Interviewer: What stands out at this site on the target, a WYL domain-containing protein from Streptomyces?

Designer: An arginine, the only positively charged side chain in a patch of strands and loops. All structures and binding effects here are computer predictions, not measurements.

Interviewer: The target sequence is: MSVTVRLPENGLALARRILGTRIHDVSDAVNGSCTVVVRYPDIESVRQLLQFGDHIEVLTPETARKRISQLARDLVERHSTPAS

The starting minibinder, our first reference, is: SEILNIYLRIKDLKGKFVLVKGKDKSGNEYYVDLAVAQLKEAERKANALPKNPPEVKLKYVKFAHTEDGEVVKVKSATVRVEGGVAYITIELEQ

Predicted starting complex, target first:
């Protein structure tokens, strides 16, 4: 599946190291950001993008954007109480 | 090649980027991410030449997504500004 993300231009070198051959294409940068097309075998694999923290936004498809949002909410819920 | 036409009032845009939806002549819908700074640059250039506002290339616009998430490459993307409205023309590679 193809996933389009927005990420900072100054993070592109790191993105190339982390994502490697999953990067299909990259736009020109404007205002410090570019768009990147990343290819994943399935929807669950998009969790790799969490490595970028809040520096990345999934633009499309909506299913991938929703999956990242759900993973973020799950992490917040898990870390909102003291560890047992 | 399919063409998307997108119309936006620049004063209504907030933030640095905006994801918008456009349609081709057949009614197919595509999502395109736009850099607001490029639209404001085109507005400044249009204000300098109000009788013949220039077309400005949108370098940031390289991909369009279908409703089901398929990626289509953008062959060209330009903007012309008149009266505070951005008229964006996107030619898709098929």
């Amino acid at each position: 599946m193809s996933v389009t993300v927005r990420l900072p231009e100054n993070g592109l070198a790191l993105a190339r190291r982390i994502l490697g051959t999953r990067i299909h294409d990259v736009s020109d940068a404007v205002n410090g950001s570019c768009t990147v097309v990343v290819r994943y075998p399935d929807i669950e694999s998009v969790r790799q993008l969490l490595q970028f923290g809040d520096h990345i936004e999934v633009l499309t498809p909506e299913t991938a954007r929703k999956r990242i949002s759900q993973l973020a909410r799950d992490l917040v819920e898990r870390h909102s109480t003291p560890a047992s | 090649s399919e063409i998307l036409n997108i119309y936006l009032r620049i004063k209504d845009l907030k933030g640095k980027f905006v994801l918008v939806k456009g349609k081709d002549k057949s009614g197919n819908e595509y999502y395109v991410d736009l850099a607001v700074a490029q639209l404001k640059e085109a507005e400044r250039k249009a204000n300098a030449l109000p009788k013949n506002p220039p077309e400005v290339k949108l370098k940031y616009v390289k991909f369009a997504h279908t409703e089901d998430g398929e990626v289509v490459k953008v062959k060209s993307a330009t903007v012309r500004v008149e009266g505070g409205v951005a008229y964006i023309t996107i030619e898709l590679e098929q």

How does a candidate with D33L, K62Q and G69P fare?

Designer: It is computed to be unfavorable. In the reference, binder D33 forms a salt bridge with that arginine, target R6, and binder K62 forms one with target D25. Both charges disappear, while proline stiffens a strand at the interface's edge. The candidate has no reliable pose, and blame can't be divided.

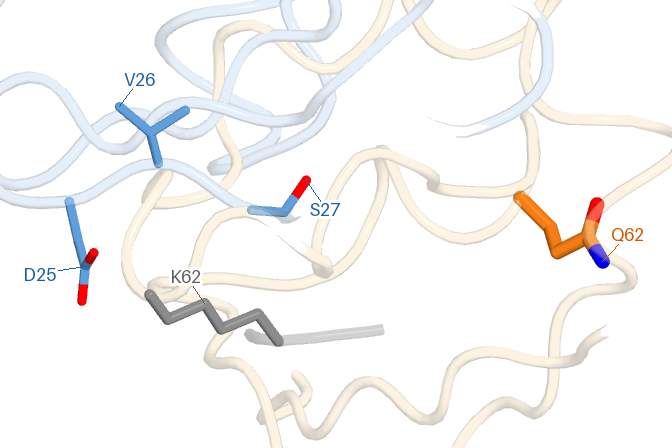
K62Q overlaid on the reference pose near target D25, V26 and S27, with the old side chain gray, the new orange and target residues blue. These views use one predicted model apiece and draw its polar contacts as dashes; a bond that most other predictions lack is treated as absent in the text.

Interviewer: What about F17Q, in the binder's second strand?

Designer: That mutation is computed to be unfavorable. The phenylalanine lies against target R6 and S33, and with glutamine the binding mode becomes uncertain. A flat ring probably suits the arginine better than a flexible amide.

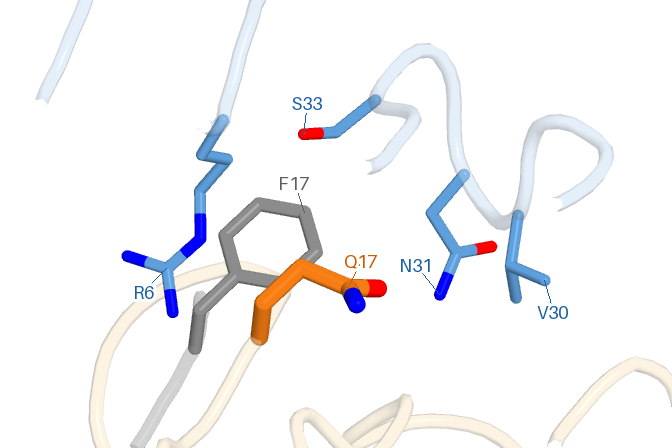
F17Q with target R6, V30, N31 and S33.

Interviewer: And V18I, Y60R and H65Q together?

Designer: They are computed to be strongly favorable, giving a new reference. Binder Y60 hydrogen-bonds to target R6; arginine instead bonds to target S33, backbone included, and stays against V30 and C34. Binder Q65 keeps the histidine's hydrogen bonds to target T4 and T60 and adds the backbone of S2. Binder I18 only grazes R6, while binder L19 now meets target L59. The new backbone bonds may outweigh having R60 near the like-charged R6, but no mutation is isolated.

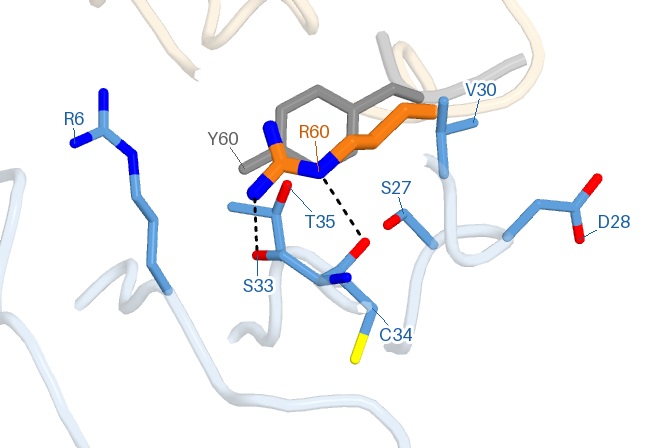
Y60R with target R6, S27, D28, V30, S33, C34 and T35.

Interviewer: From there, what do K16Q, Q38Y and F63N do?

Designer: The set is computed to be strongly unfavorable, with no dependable pose. Binder F63 covers a broad strand surface, including target V26, T35 and V37, which a small polar asparagine would struggle to fill. Binder K16 hardly reaches the target, but a bulky tyrosine beside target V30 could also matter.

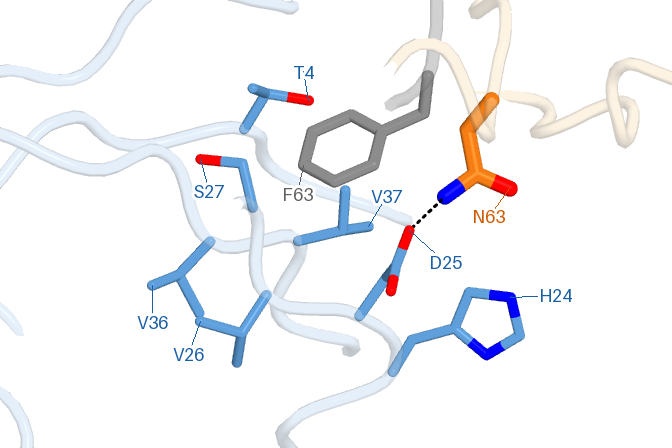
F63N with target T4, H24, D25, V26, S27, V36 and V37.

Interviewer: How about Y31Q, D33W and A35V, all in the binder's third strand?

Designer: This candidate is computed to be very unfavorable. It removes a ring from target T60, replaces R6's acidic partner with a large indole, and adds bulk against target V30. Without a trustworthy pose, any of these could be responsible.

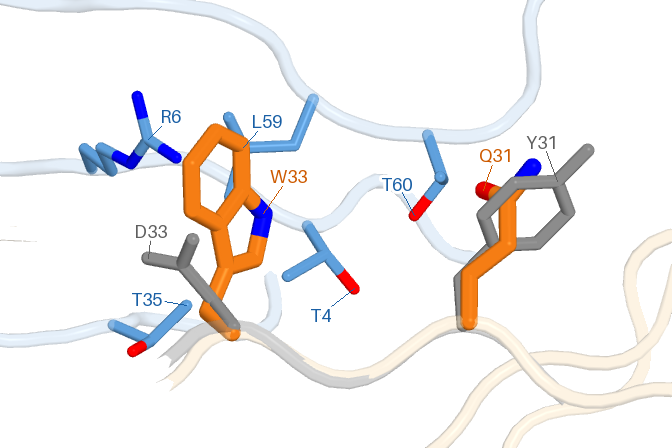
D33W and Y31Q overlaid on the reference pose, with target T4, R6, T35, L59 and T60.

Interviewer: What does G69R do by itself?

Designer: Its effect is computed to be strongly unfavorable. The binder's glycine only brushes target S2, so contacts don't explain why the pose becomes uncertain. The position may need glycine's backbone freedom or small size.

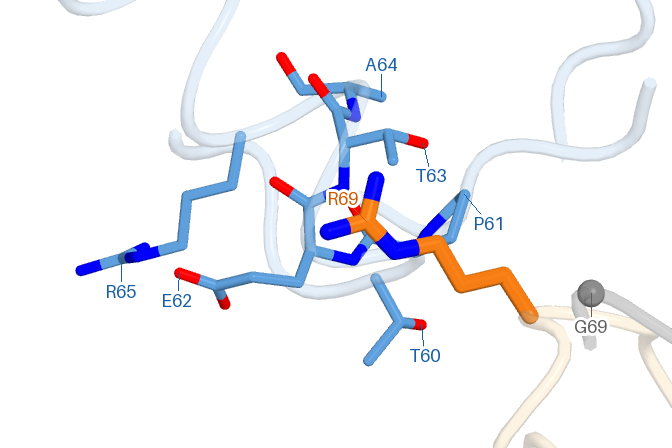
G69R overlaid on the reference pose, with target T60 through R65.

Interviewer: And K62L, in a binder loop?

Designer: Leucine there is computed to be highly unfavorable. The lysine pairs with target D25, hydrogen-bonds to the backbone of V26 and rests on S27. Leucine has no charged tip, which probably explains why no convincing complex emerges.

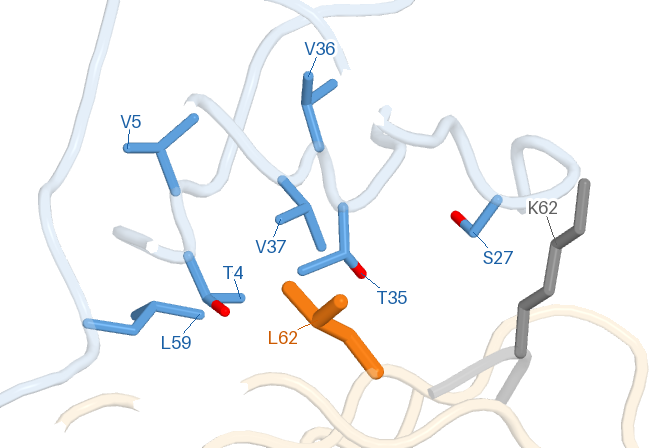
K62L overlaid on the reference pose, with target T4, V5, S27, T35, V36, V37 and L59.

Interviewer: What happens with D33L alone?

Designer: It is computed to be strongly unfavorable and leaves the pose unresolved. The binder's aspartate sits against target T35 and L59 while pairing with R6. Leucine is similar in shape but neutral, so the charge seems to be what counts.

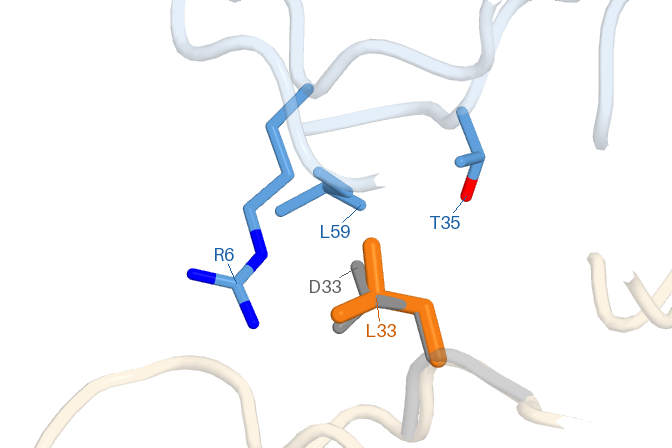
D33L overlaid on the reference pose, with target R6, T35 and L59.

Interviewer: Suppose the candidate carries K16R, Y31W and K62E.

Designer: That combination is computed to be very unfavorable, with no credible placement. Glutamate would face target D25 with a like charge, making it the natural suspect. The larger ring at target T60 and the arginine near target N31 can't be judged separately.

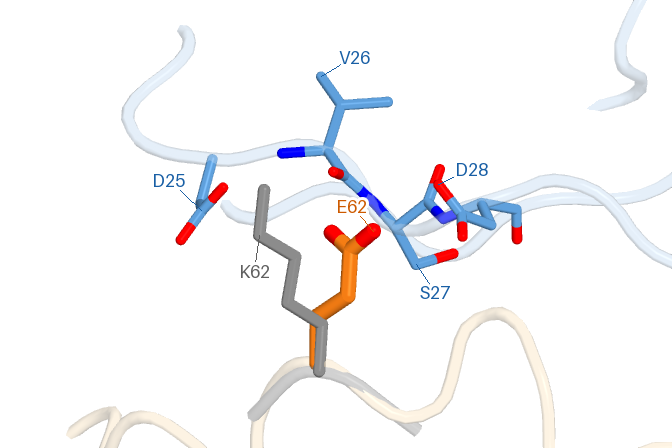
K62E overlaid on the reference pose, with target D25, V26, S27 and D28.

Interviewer: What about R60E?

Designer: The reversal is computed to be strongly unfavorable. An acid near target R6 sounds attractive, yet no reliable pose results. Glutamate is shorter and can't donate the arginine's hydrogen bonds to target S33, and nearby target D28 may repel it.

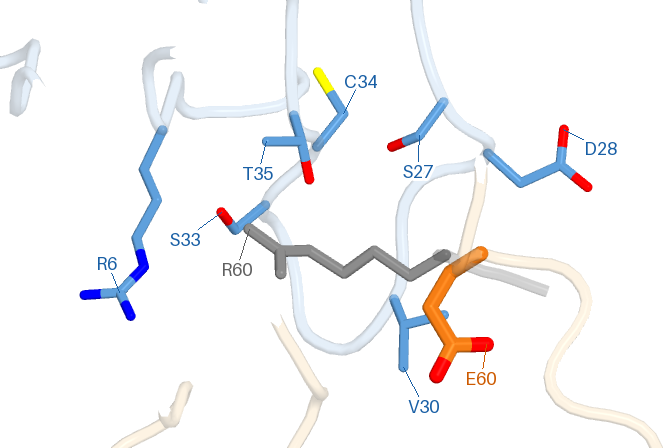
R60E overlaid on the reference pose, with target R6, S27, D28, V30, S33, C34 and T35.

Interviewer: How do F17Q, K62W and F63S come out?

Designer: Together they are computed to be highly unfavorable. The binder gives up its ring on target R6, its charge at target D25 and its cover over target V26 and V37. The pose is uncertain, and the losses can't be ranked.

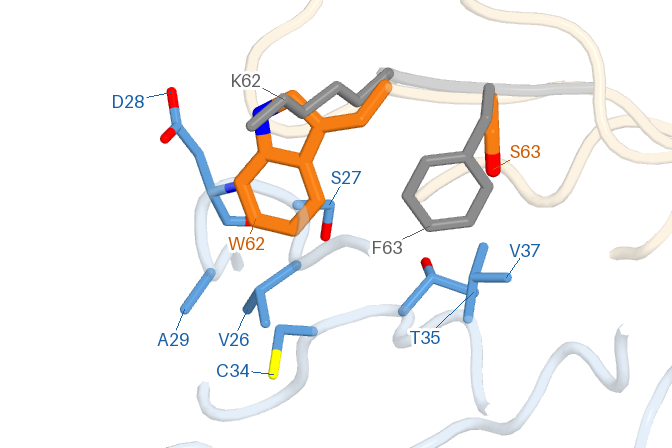
F63S and K62W overlaid on the reference pose, with target V26, S27, D28, A29, C34, T35 and V37.

Interviewer: And K16R, K59A and K62R?

Designer: These are computed to be strongly unfavorable, again without a dependable pose. Alanine shortens binder K59, which lies along target D28 and V30. Arginine preserves the charge facing target D25, so lysine's shape may matter too, though either accompanying mutation could be the cause.

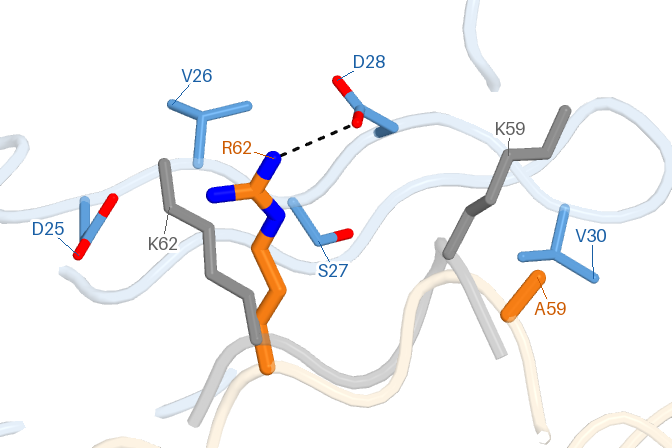
K62R and K59A with target D25, V26, S27, D28 and V30.

Interviewer: Take F17L, Y31E and D33G.

Designer: The outcome is computed to be very unfavorable. Target R6 loses both its aromatic neighbor and its salt bridge, and target T60 loses the tyrosine. Glycine may also loosen the binder's strand. No clear binding mode remains.

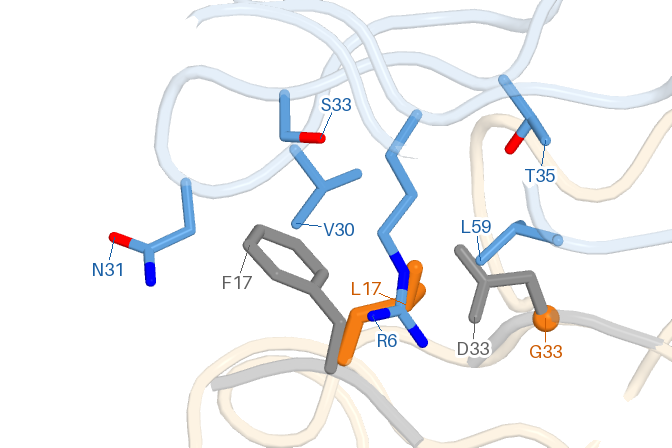
F17L and D33G overlaid on the reference pose, with target R6, V30, N31, S33, T35 and L59.

Interviewer: What is the effect of F17A?

Designer: It is computed to be unfavorable. Alanine still touches target R6 but no longer reaches N31 or S33. Elsewhere, binder D33 gains a hydrogen bond to target T35, while binder Q65 loses its bonds to target S2 and T4. The ring seems to help seat the wider interface.

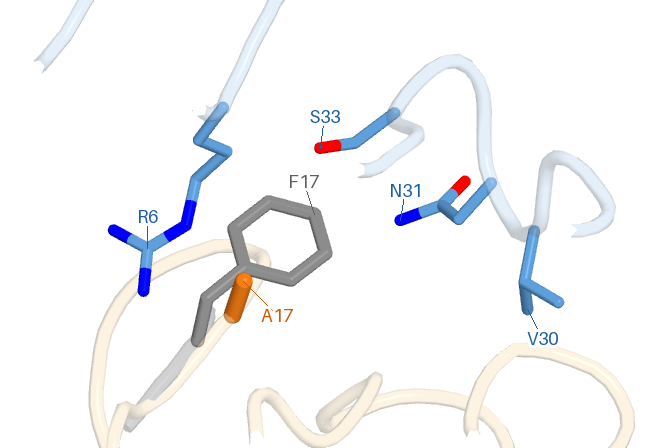
F17A with target R6, V30, N31 and S33.

Interviewer: And Q38L, in the binder's helix?

Designer: Leucine is computed to be favorable, so this candidate becomes the reference. Both side chains rest on target V30, but a hydrocarbon is plausibly the better match for valine. Nearby, binder R60 gains contact with target D28, and binder K59 leaves V30.

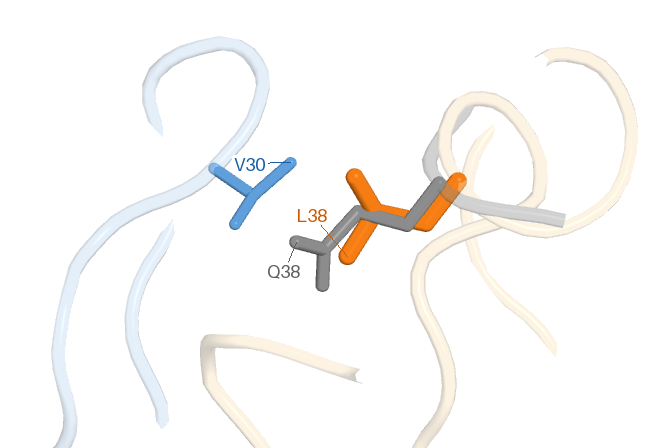
Q38L with target V30.

Interviewer: On that reference, what about F17D, I18Y and Q65H?

Designer: They are computed to be strongly unfavorable. Binder D17 touches target R6 and hydrogen-bonds to S33 but forms no salt bridge, and binder Y18 only skims R6. Histidine keeps the bond to target T60 but loses those to S2 and T4. New bonds from binder K16 and D33 apparently don't compensate.

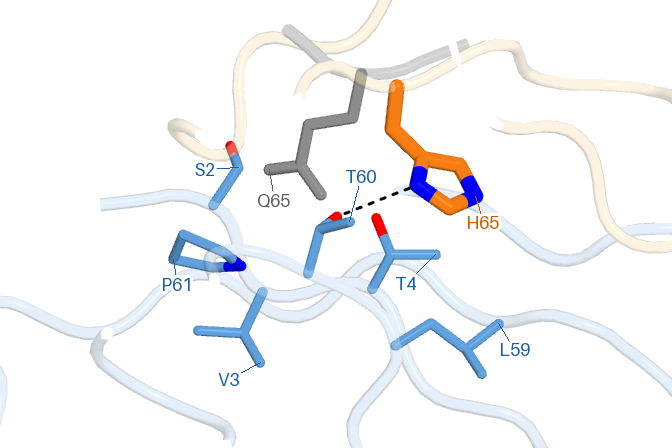
Q65H with target S2, V3, T4, L59, T60 and P61.

Interviewer: How do F17L, A35Q and R60M fare?

Designer: This set is computed to be highly unfavorable, and its pose is unreliable. Methionine lacks the arginine's hydrogen-bonding tip for target S33, glutamine may crowd target V30, and leucine offers target R6 no ring. Their shares are unknown.

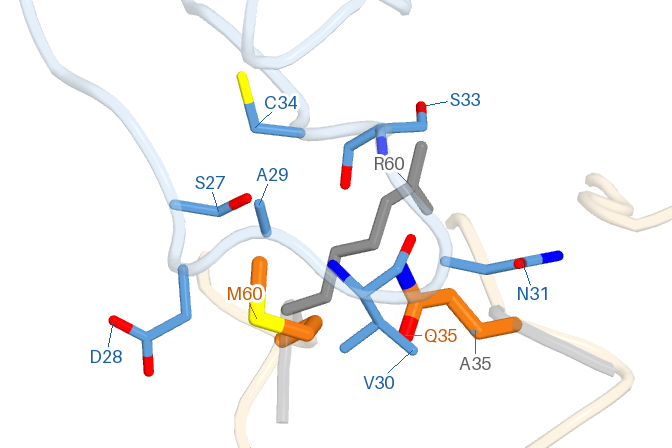
R60M and A35Q overlaid on the reference pose, with target S27, D28, A29, V30, N31, S33 and C34.

Interviewer: Which design is best overall?

Designer: The one carrying V18I, Q38L, Y60R and H65Q. It has a confidently modelled interface and is computed to be far more favorable than the start.

Its sequence is: SEILNIYLRIKDLKGKFILVKGKDKSGNEYYVDLAVALLKEAERKANALPKNPPEVKLKRVKFAQTEDGEVVKVKSATVRVEGGVAYITIELEQ

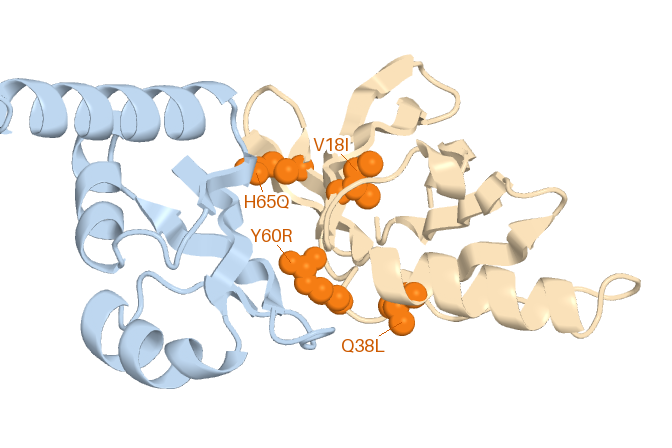
The final complex, with the target pale blue, the binder pale orange and side chains that differ from the start as orange spheres.

Interviewer: So what does this target want from a binder?

Designer: The predictions favor meeting target R6 with an acid and an aromatic ring, binder D33 and F17, and meeting target D25 with a lysine, binder K62. They favor a long hydrogen-bond donor, binder R60, at target S33, and a nonpolar side chain, binder L38, on target V30.

With support only from combined mutations, they also favor a large ring, binder F63, over target V26 and V37, and an amide, binder Q65, at target S2, T4 and T60. They argue against neutralizing D33 or K62, removing the ring of F17, making R60 acidic or replacing G69 with a bulky residue.